Sequence edits in a nanobody designed against a Bacteroidota arsenate reductase

The target was a glutaredoxin-dependent arsenate reductase from Bacteroidota, possibly a single domain of the full protein. The site comprised strand residues near its N-terminus, the adjoining loops and nearby helical surface. The binder was a 116-residue nanobody (VHH), with residues numbered sequentially rather than by an antibody scheme. All structures and binding effects here were model predictions, and experiments might show otherwise.

Target sequence: MMIQILHNNRCSKSRCALQYLENEHIAHQVIPYLENPLNKEELRELINKLGITPEALVRKNEAVYKEHYQDKTFSDEEWISILTENPILIERPIVIKGNKAVIGRPLETVVELLKA

Starting nanobody sequence: EVQLQASGGGLVQAGGSLRLSCAASRSISSGYYMGWYRQAPGKQRELVASISGGGTTNYPDSVKGRFAISRDNAENTVYLQMNSLKPEDTAVYYCNTFRLFEEAFWGQGTQVTVSS

Predicted complex (target, then binder):
């Protein structure tokens, strides 16, 4: 089963997860989601695999969040639209294996996913 | 189901150029990534270049600025222009296509050998 990783090379946690895959000789594909953003359908499926709410995926330390979305309430579908339009808000890395995905923070979440 | 046919490999002196082609047996939708990977003897297969349906490209630092991926959706073909080749670029080069959440389809490899 092929492993896919949503990766940001400027993020140390994302590089750490990618390095783990390489060191363990795990076949994988890199998804450069900042340069090639997910559409809404793809993001819904990702969130279903993660088993979280769309809001839980949001990086709240980003300037765009603080400037436009902080202290406001949005529905799940509105968050999906916001994340689609602002891929920097998506927490990373995300490792996908079949019907499941994890946010690779800490790296142990990735290790556990790959053992399943 | 897609079949991929890679071609264009060969022997070239260091500093030279090669252009690889990878033709798909059928139309590849805009939701698919296409990519080039390489594998040297005793090493893991590594990403060399990828391109989204919308034309967004991604390269590792080892080839950035020397290699250029492009795709021609009308011809169902992806290309890899390799310039300023080094002996370290010697490998079997493979193309693939995949979409998020799905297994990749792989082509047969084409040998690239760079002599000093």
């Amino acid at each position: 089963m092929m492993i896919q990783i949503l990766h940001n090379n400027r993020c140390s946690k994302s590089r750490c997860a990618l390095q783990y895959l390489e060191n363990e000789h795990i076949a994988h594909q890199v998804i450069p989601y900042l340069e090639n953003p997910l559409n809404k359908e793809e993001l819904r499926e990702l969130i279903n695999k993660l088993g979280i709410t769309p809001e839980a995926l949001v990086r709240k330390n980003e300037a765009v969040y603080k400037e436009h979305y902080q202290d406001k309430t949005f529905s799940d579908e509105e968050w999906i639209s916001i994340l689609t339009e602002n891929p920097i808000l998506i927490e990373r890395p995300i490792v996908i294996k079949g019907n499941k995905a994890v946010i690779g923070r800490p790296l142990e979440t990735v290790v556990e996913l790959l053992k399943a | 189901e897609v079949q991929l046919q890679a071609s264009g490999g060969g022997l070239v002196q260091a500093g030279g150029s090669l252009r690889l082609s990878c033709a798909a047996s059928r139309s590849i939708s805009s939701g698919y990534y296409m990519g080039w990977y390489r594998q040297a003897p005793g090493k893991q297969r590594e990403l060399v270049a990828s391109i989204s349906g919308g034309g967004t490209t991604n390269y590792p630092d080892s080839v950035k600025g020397r290699f250029a991926i492009s795709r021609d959706n009308a011809e169902n073909t992806v290309y890899l222009q390799m310039n300023s080749l080094k002996p370290e670029d010697t490998a079997v080069y493979y193309c693939n296509t995949f979409r998020l959440f799905e297994e990749a389809f792989w082509g047969q490899g084409t040998q690239v050998t760079v002599s000093s």

In the starting model, the binder's CDR3 made most of the contacts. Its F98 lay against target Q29 and I31, L100 against target I31, L38 and E42, and F101 against target E42, E45, L46, K49 and I96. The backbones of binder R99 and F101 hydrogen-bonded to target Q4, and binder E103 bonded to the backbone of target M2. CDR1 and CDR2 met the target stretch from I31 to N36, while framework Q44 touched target H25. Each mutant carried one edit to the binder and was compared with the baseline, the best design up to that point.

For Y33->K, in CDR1, the bottom line was poorer predicted binding. The tyrosine had rested on target I31, P32 and N36 and formed a hydrogen bond with N36. The mutant could not be placed on the target with confidence, so its contacts were unknown. A flexible, charged lysine was probably a poor substitute for a flat ring over the nonpolar isoleucine and proline.

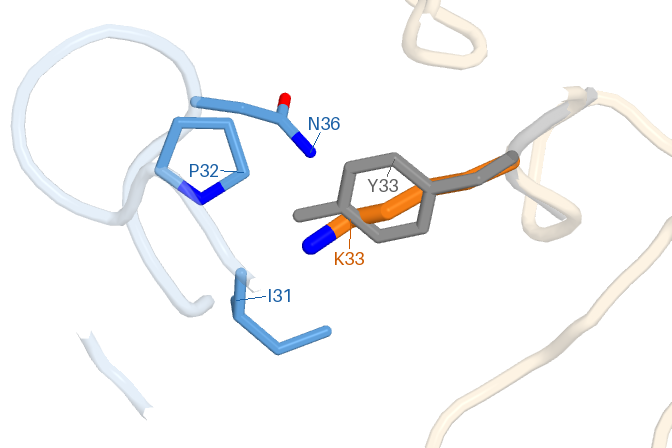
Y33->K is shown on the earlier design's pose near target I31, P32 and N36, with the old side chain gray, the new one orange and target residues blue. Each close-up shows one of several predicted models, with close polar atoms joined by dashes; the description keeps to bonds found in a majority of the models.

With T56->G, in CDR2, modelled target engagement was comparable to the baseline. The threonine had leaned on target E35, whereas glycine kept no consistent contact. That interaction apparently contributed little in the starting design, and the threonine was retained.

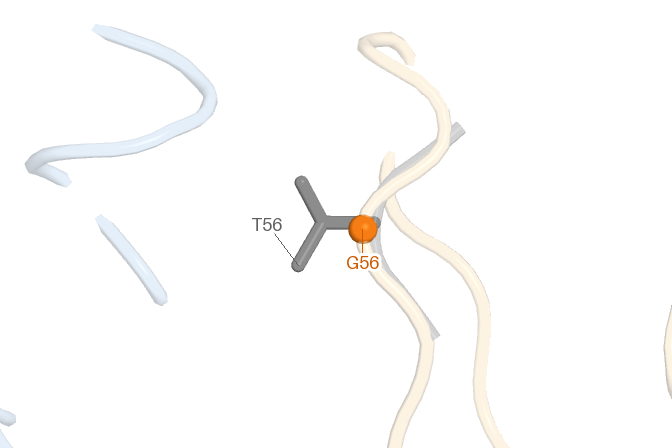
T56->G is shown with the old binder overlaid on the new pose and no target residue near enough to draw.

Introducing Y33->R lowered predicted binding. Arginine still touched target N36 and formed a salt bridge with target E42, but it gave up the tyrosine's packing on I31 and P32 and its hydrogen bond to N36. The backbone bond from binder R99 to target Q4 also disappeared. The new ion pair evidently did not compensate, and both basic substitutions suggested that this position was better served by a ring.

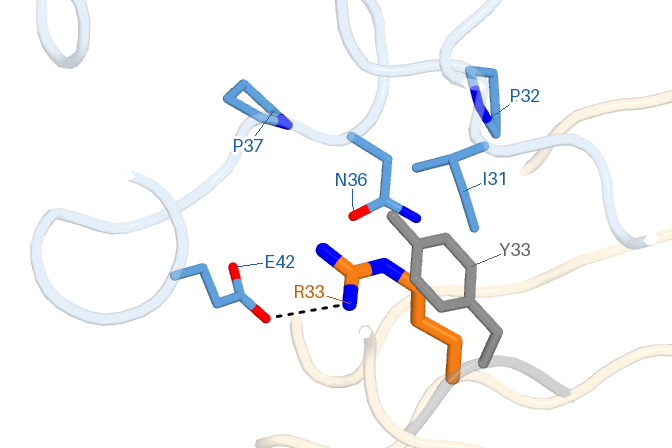
Y33->R is shown with target I31, P32, N36, P37 and E42.

Against the baseline, the CDR3 edit R99->D was predicted to be far worse. Arginine had bonded to target Q4 through its backbone, and the mutant yielded no reliable pose. Since aspartate has the same backbone groups, that contact alone did not explain the loss. Reversing the charge may have disturbed a loop that already carried two glutamates, binder E102 and E103.

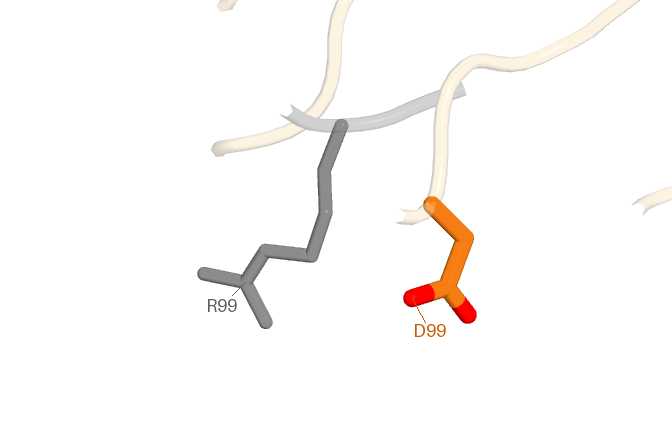
R99->D is shown on the earlier design's pose, with no target residue within drawing range.

Taken on its own, G54->R in CDR2 appeared to favor binding strongly in the model. Glycine had made no stable contact, whereas arginine settled against target N36, and the interface rearranged more widely. Binder Y37, in the framework, gained packing on target M2 and a hydrogen bond to the backbone of target H28, and binder T56 gained a hydrogen bond to target N36. Binder Y33 and S52 lost their contacts with N36. The spread of these changes suggested that the nanobody had seated differently, perhaps because replacing glycine restricted CDR2. This mutant became the baseline.

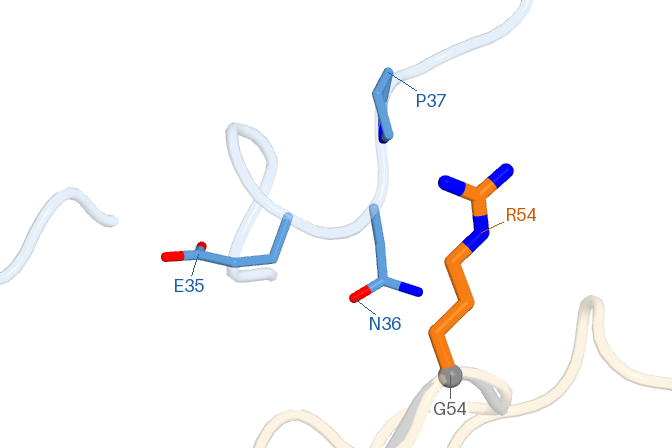
G54->R is shown near target E35, N36 and P37, with the old binder overlaid on the new pose.

In predicted binding, the A104->P mutant was improved. This CDR3 alanine had only grazed target Q29, whereas proline packed against target M2. Neighboring binder E103 also recovered the hydrogen bond to the M2 backbone seen in the starting model. Proline offers a nonpolar ring suited to methionine and limits backbone motion, which may have held this end of the loop against the target's N-terminus. The edit was carried forward alongside G54->R.

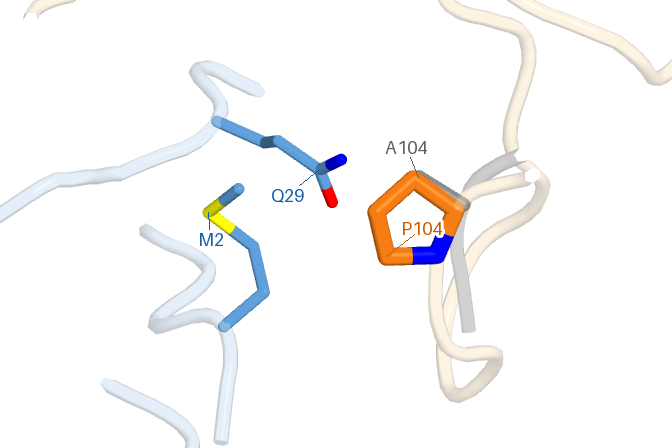
A104->P is shown with target M2 and Q29.

The net result of R54->L was that predicted binding was unaffected. In the current baseline, the arginine hydrogen-bonded to the backbone of target E35, while leucine only brushed E35 and N36. Neither the bond nor the positive charge therefore seemed necessary, and the earlier gain may have come largely from replacing glycine. Arginine was kept.

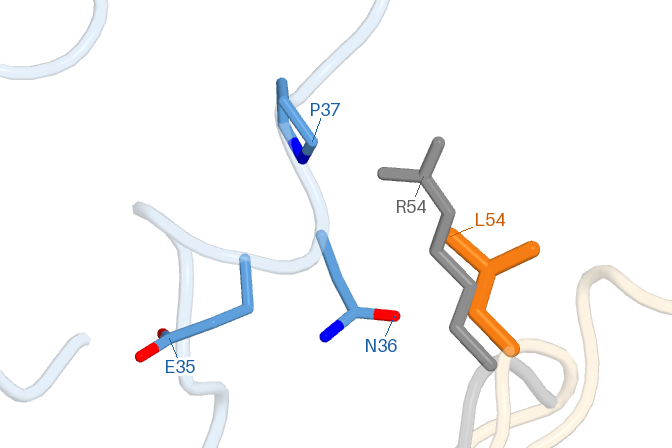
R54->L is shown with target E35, N36 and P37.

With N96->L, at the base of CDR3, computed engagement was reduced relative to the baseline. Asparagine and leucine each made only marginal contact with target Q29, so the contacts did not account for the difference. The polar amide may have helped to support the loop in a way that leucine could not.

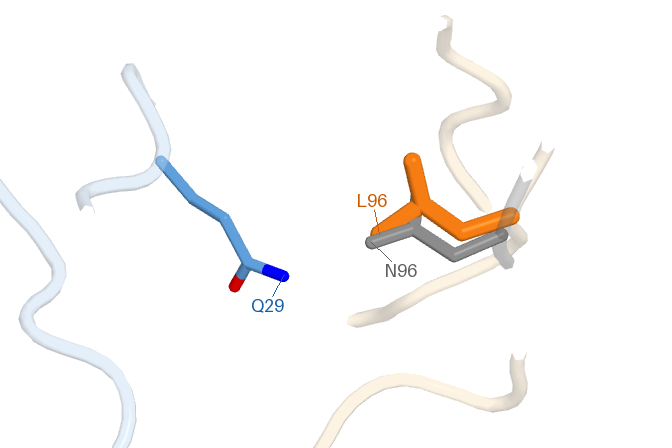
N96->L is shown with target Q29.

Introducing F98->W in CDR3 left predicted binding intact. In this baseline, the phenylalanine packed on target Q29 alone, and tryptophan reached both Q29 and I31. The surface of the target strand thus accommodated a larger aromatic ring, although the added contact brought no evident benefit. Phenylalanine stayed in place.

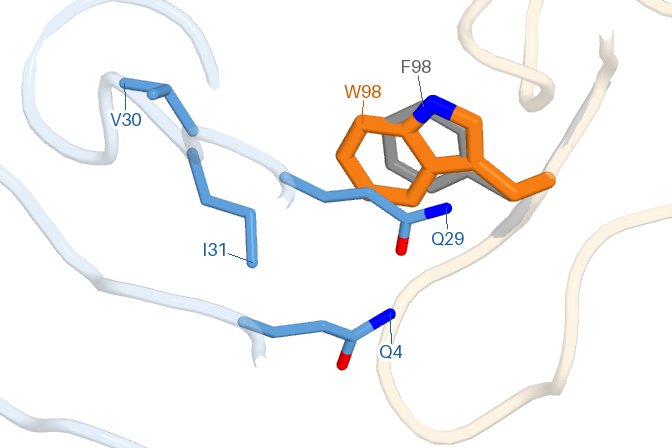
F98->W is shown with target Q4, Q29, V30 and I31.

Relative to the baseline, R99->N was predicted to be worse. Asparagine preserved the backbone hydrogen bond to target Q4, but farther along the loop, binder E103 lost its bond to the target M2 backbone and binder P104 lost its packing on M2. Because a neutral replacement was also unfavorable, the acidity of aspartate was unlikely to be the whole explanation at this position. Arginine's length or charge may have helped to organize CDR3.

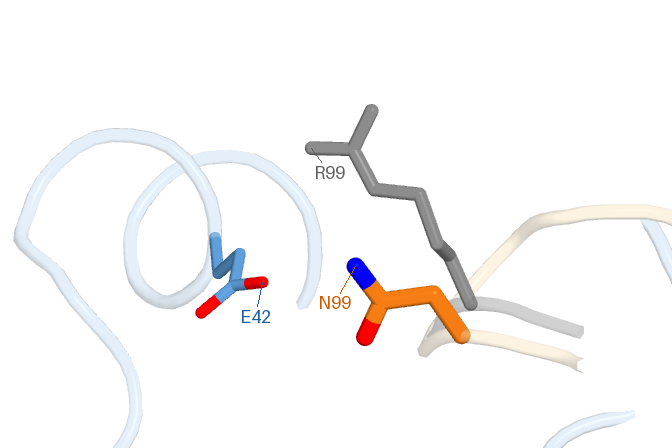
R99->N is shown with target E42.

By itself, F98->L appeared to disfavor modelled binding strongly. Leucine contacted both target Q29 and I31, as tryptophan had, and binder E103 gained packing on target M2. However, binder Y37 lost its contacts with target M2 and the H28 backbone, and binder S52 lost a hydrogen bond that it made to target N36 in the baseline. Given that tryptophan was tolerated, an aromatic ring here probably helped to position the surrounding interface. Hydrophobic contact with the same target residues did not appear sufficient.

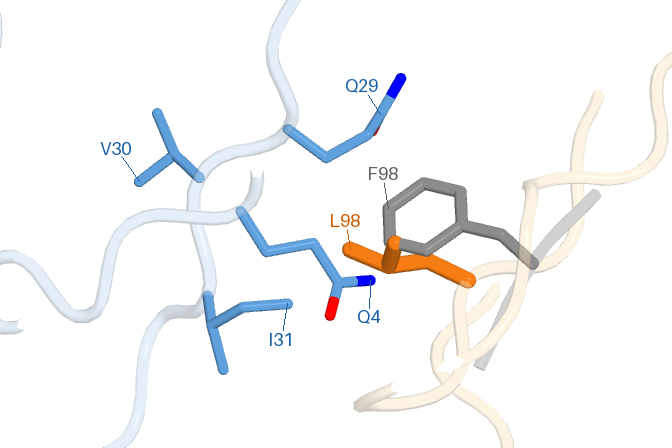
F98->L is shown with target Q4, Q29, V30 and I31.

In terms of expected binding, the N96->D mutant was impaired. Aspartate turned the asparagine's glancing contact with target Q29 into a hydrogen bond, but binder Y37 again lost its packing on target M2 and its bond to the target H28 backbone. The local gain thus came with a loss elsewhere. Leucine and aspartate are both close to asparagine in size, which pointed to a preference for the neutral amide itself.

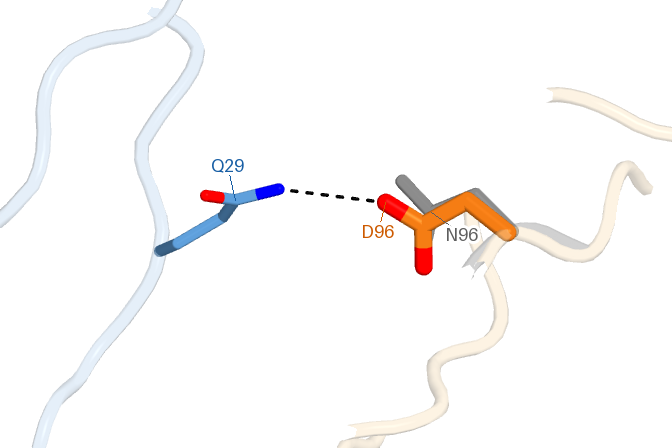
N96->D is shown with target Q29.

For Y33->F, the overall prediction was no change in binding. By this stage the tyrosine packed on target I31 and P32 without bonding to N36. Phenylalanine kept both contacts and also touched N36. Together with the lysine and arginine mutants, this indicated that the ring mattered and that the hydroxyl was dispensable in this baseline. Tyrosine was retained.

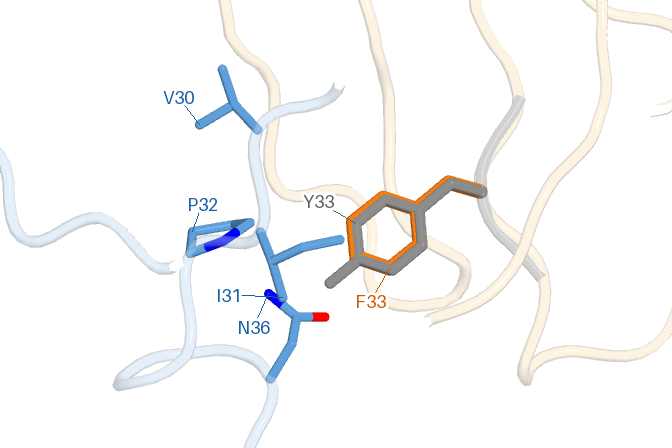
Y33->F is shown with target V30, I31, P32 and N36.

The R54->K edit gave computed target engagement comparable to the baseline. Lysine kept the positive charge but lost the hydrogen bond to the target E35 backbone, making only light contact with E35 and N36. Arginine, lysine and leucine therefore performed alike, consistent with a position that benefited from having a side chain but was permissive about its chemistry. The baseline was unchanged.

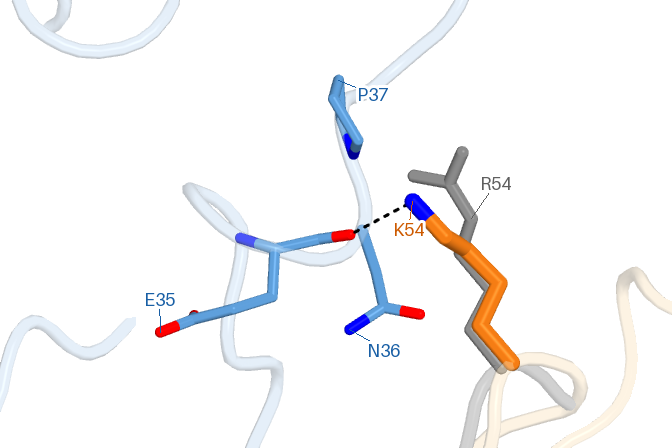
R54->K is shown with target E35, N36 and P37.

Introducing N58->H in CDR2 raised predicted binding. Both residues packed against target V30, and binder Q44 regained the contact with target H25 seen in the starting model. The broader imidazole ring may have covered the valine better while remaining polar, although the contacts did not establish this. The mutant became the baseline.

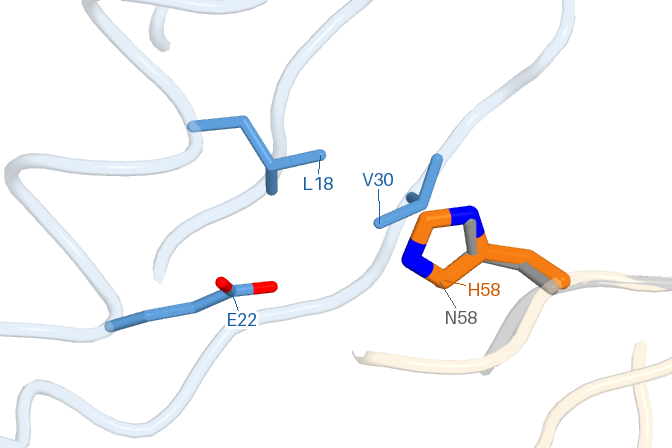
N58->H is shown with target L18, E22 and V30.

Compared with that baseline, T56->E was predicted to be worse. The threonine now packed on target P32 and E35 and hydrogen-bonded to target N36. Glutamate kept only the E35 contact, placing two negative charges close together. Binder R54 gained packing on target N36, while binder Q44 lost its contact with target H25. Since glycine had been tolerated, albeit in the starting design, charge repulsion was a plausible cause, possibly compounded by the lost contacts. The edit was not kept.

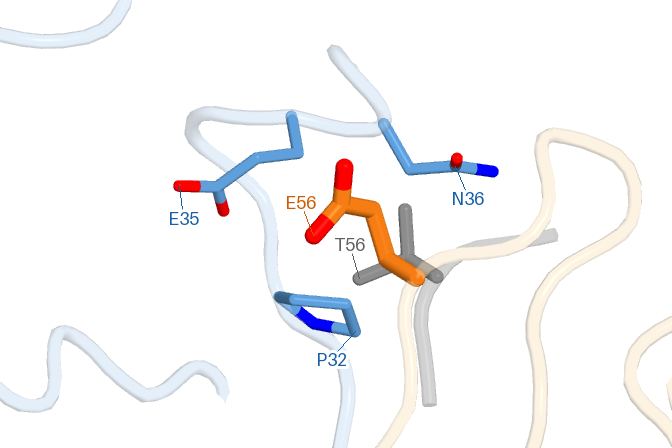
T56->E is shown with target P32, E35 and N36.

The best design overall was G54->R + A104->P + N58->H. It was predicted to bind far better than the starting nanobody, and its interface was modelled with confidence.

Final nanobody sequence: EVQLQASGGGLVQAGGSLRLSCAASRSISSGYYMGWYRQAPGKQRELVASISGRGTTHYPDSVKGRFAISRDNAENTVYLQMNSLKPEDTAVYYCNTFRLFEEPFWGQGTQVTVSS

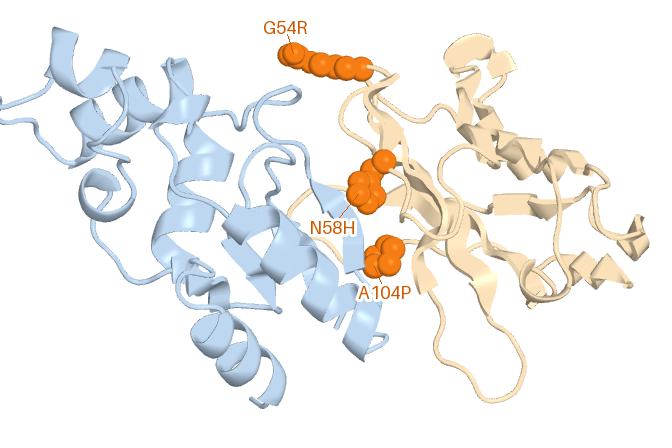
The whole final complex is shown with the target pale blue, the binder pale orange and the side chains that differ from the start as orange spheres.

The predictions favored a binder anchored by CDR3. Binder L100 covered target I31, L38 and E42, and F101 lay against target E42, E45, L46, K49 and I96, although neither position was varied. Binder position 98 called for an aromatic ring over target Q29 and I31, and position 33 for one over target I31 and P32. Arginine was preferred at binder position 99, whose backbone joined that of F101 in bonding to target Q4, and asparagine was preferred at 96. The target's N-terminus favored a proline at binder position 104, which surrounded M2 together with binder Y37, E103 and W106.

In CDR2, the predictions favored arginine, lysine or leucine over glycine at 54, histidine at 58 against target V30, and a small uncharged residue at 56, where threonine joined binder S52 in bonding to target N36. They disfavored basic residues at binder position 33, leucine at 96 or 98, asparagine at 99, and acidic residues at 56, 96 or 99. A new salt bridge or hydrogen bond did not improve predicted binding when it came at the expense of established contacts elsewhere.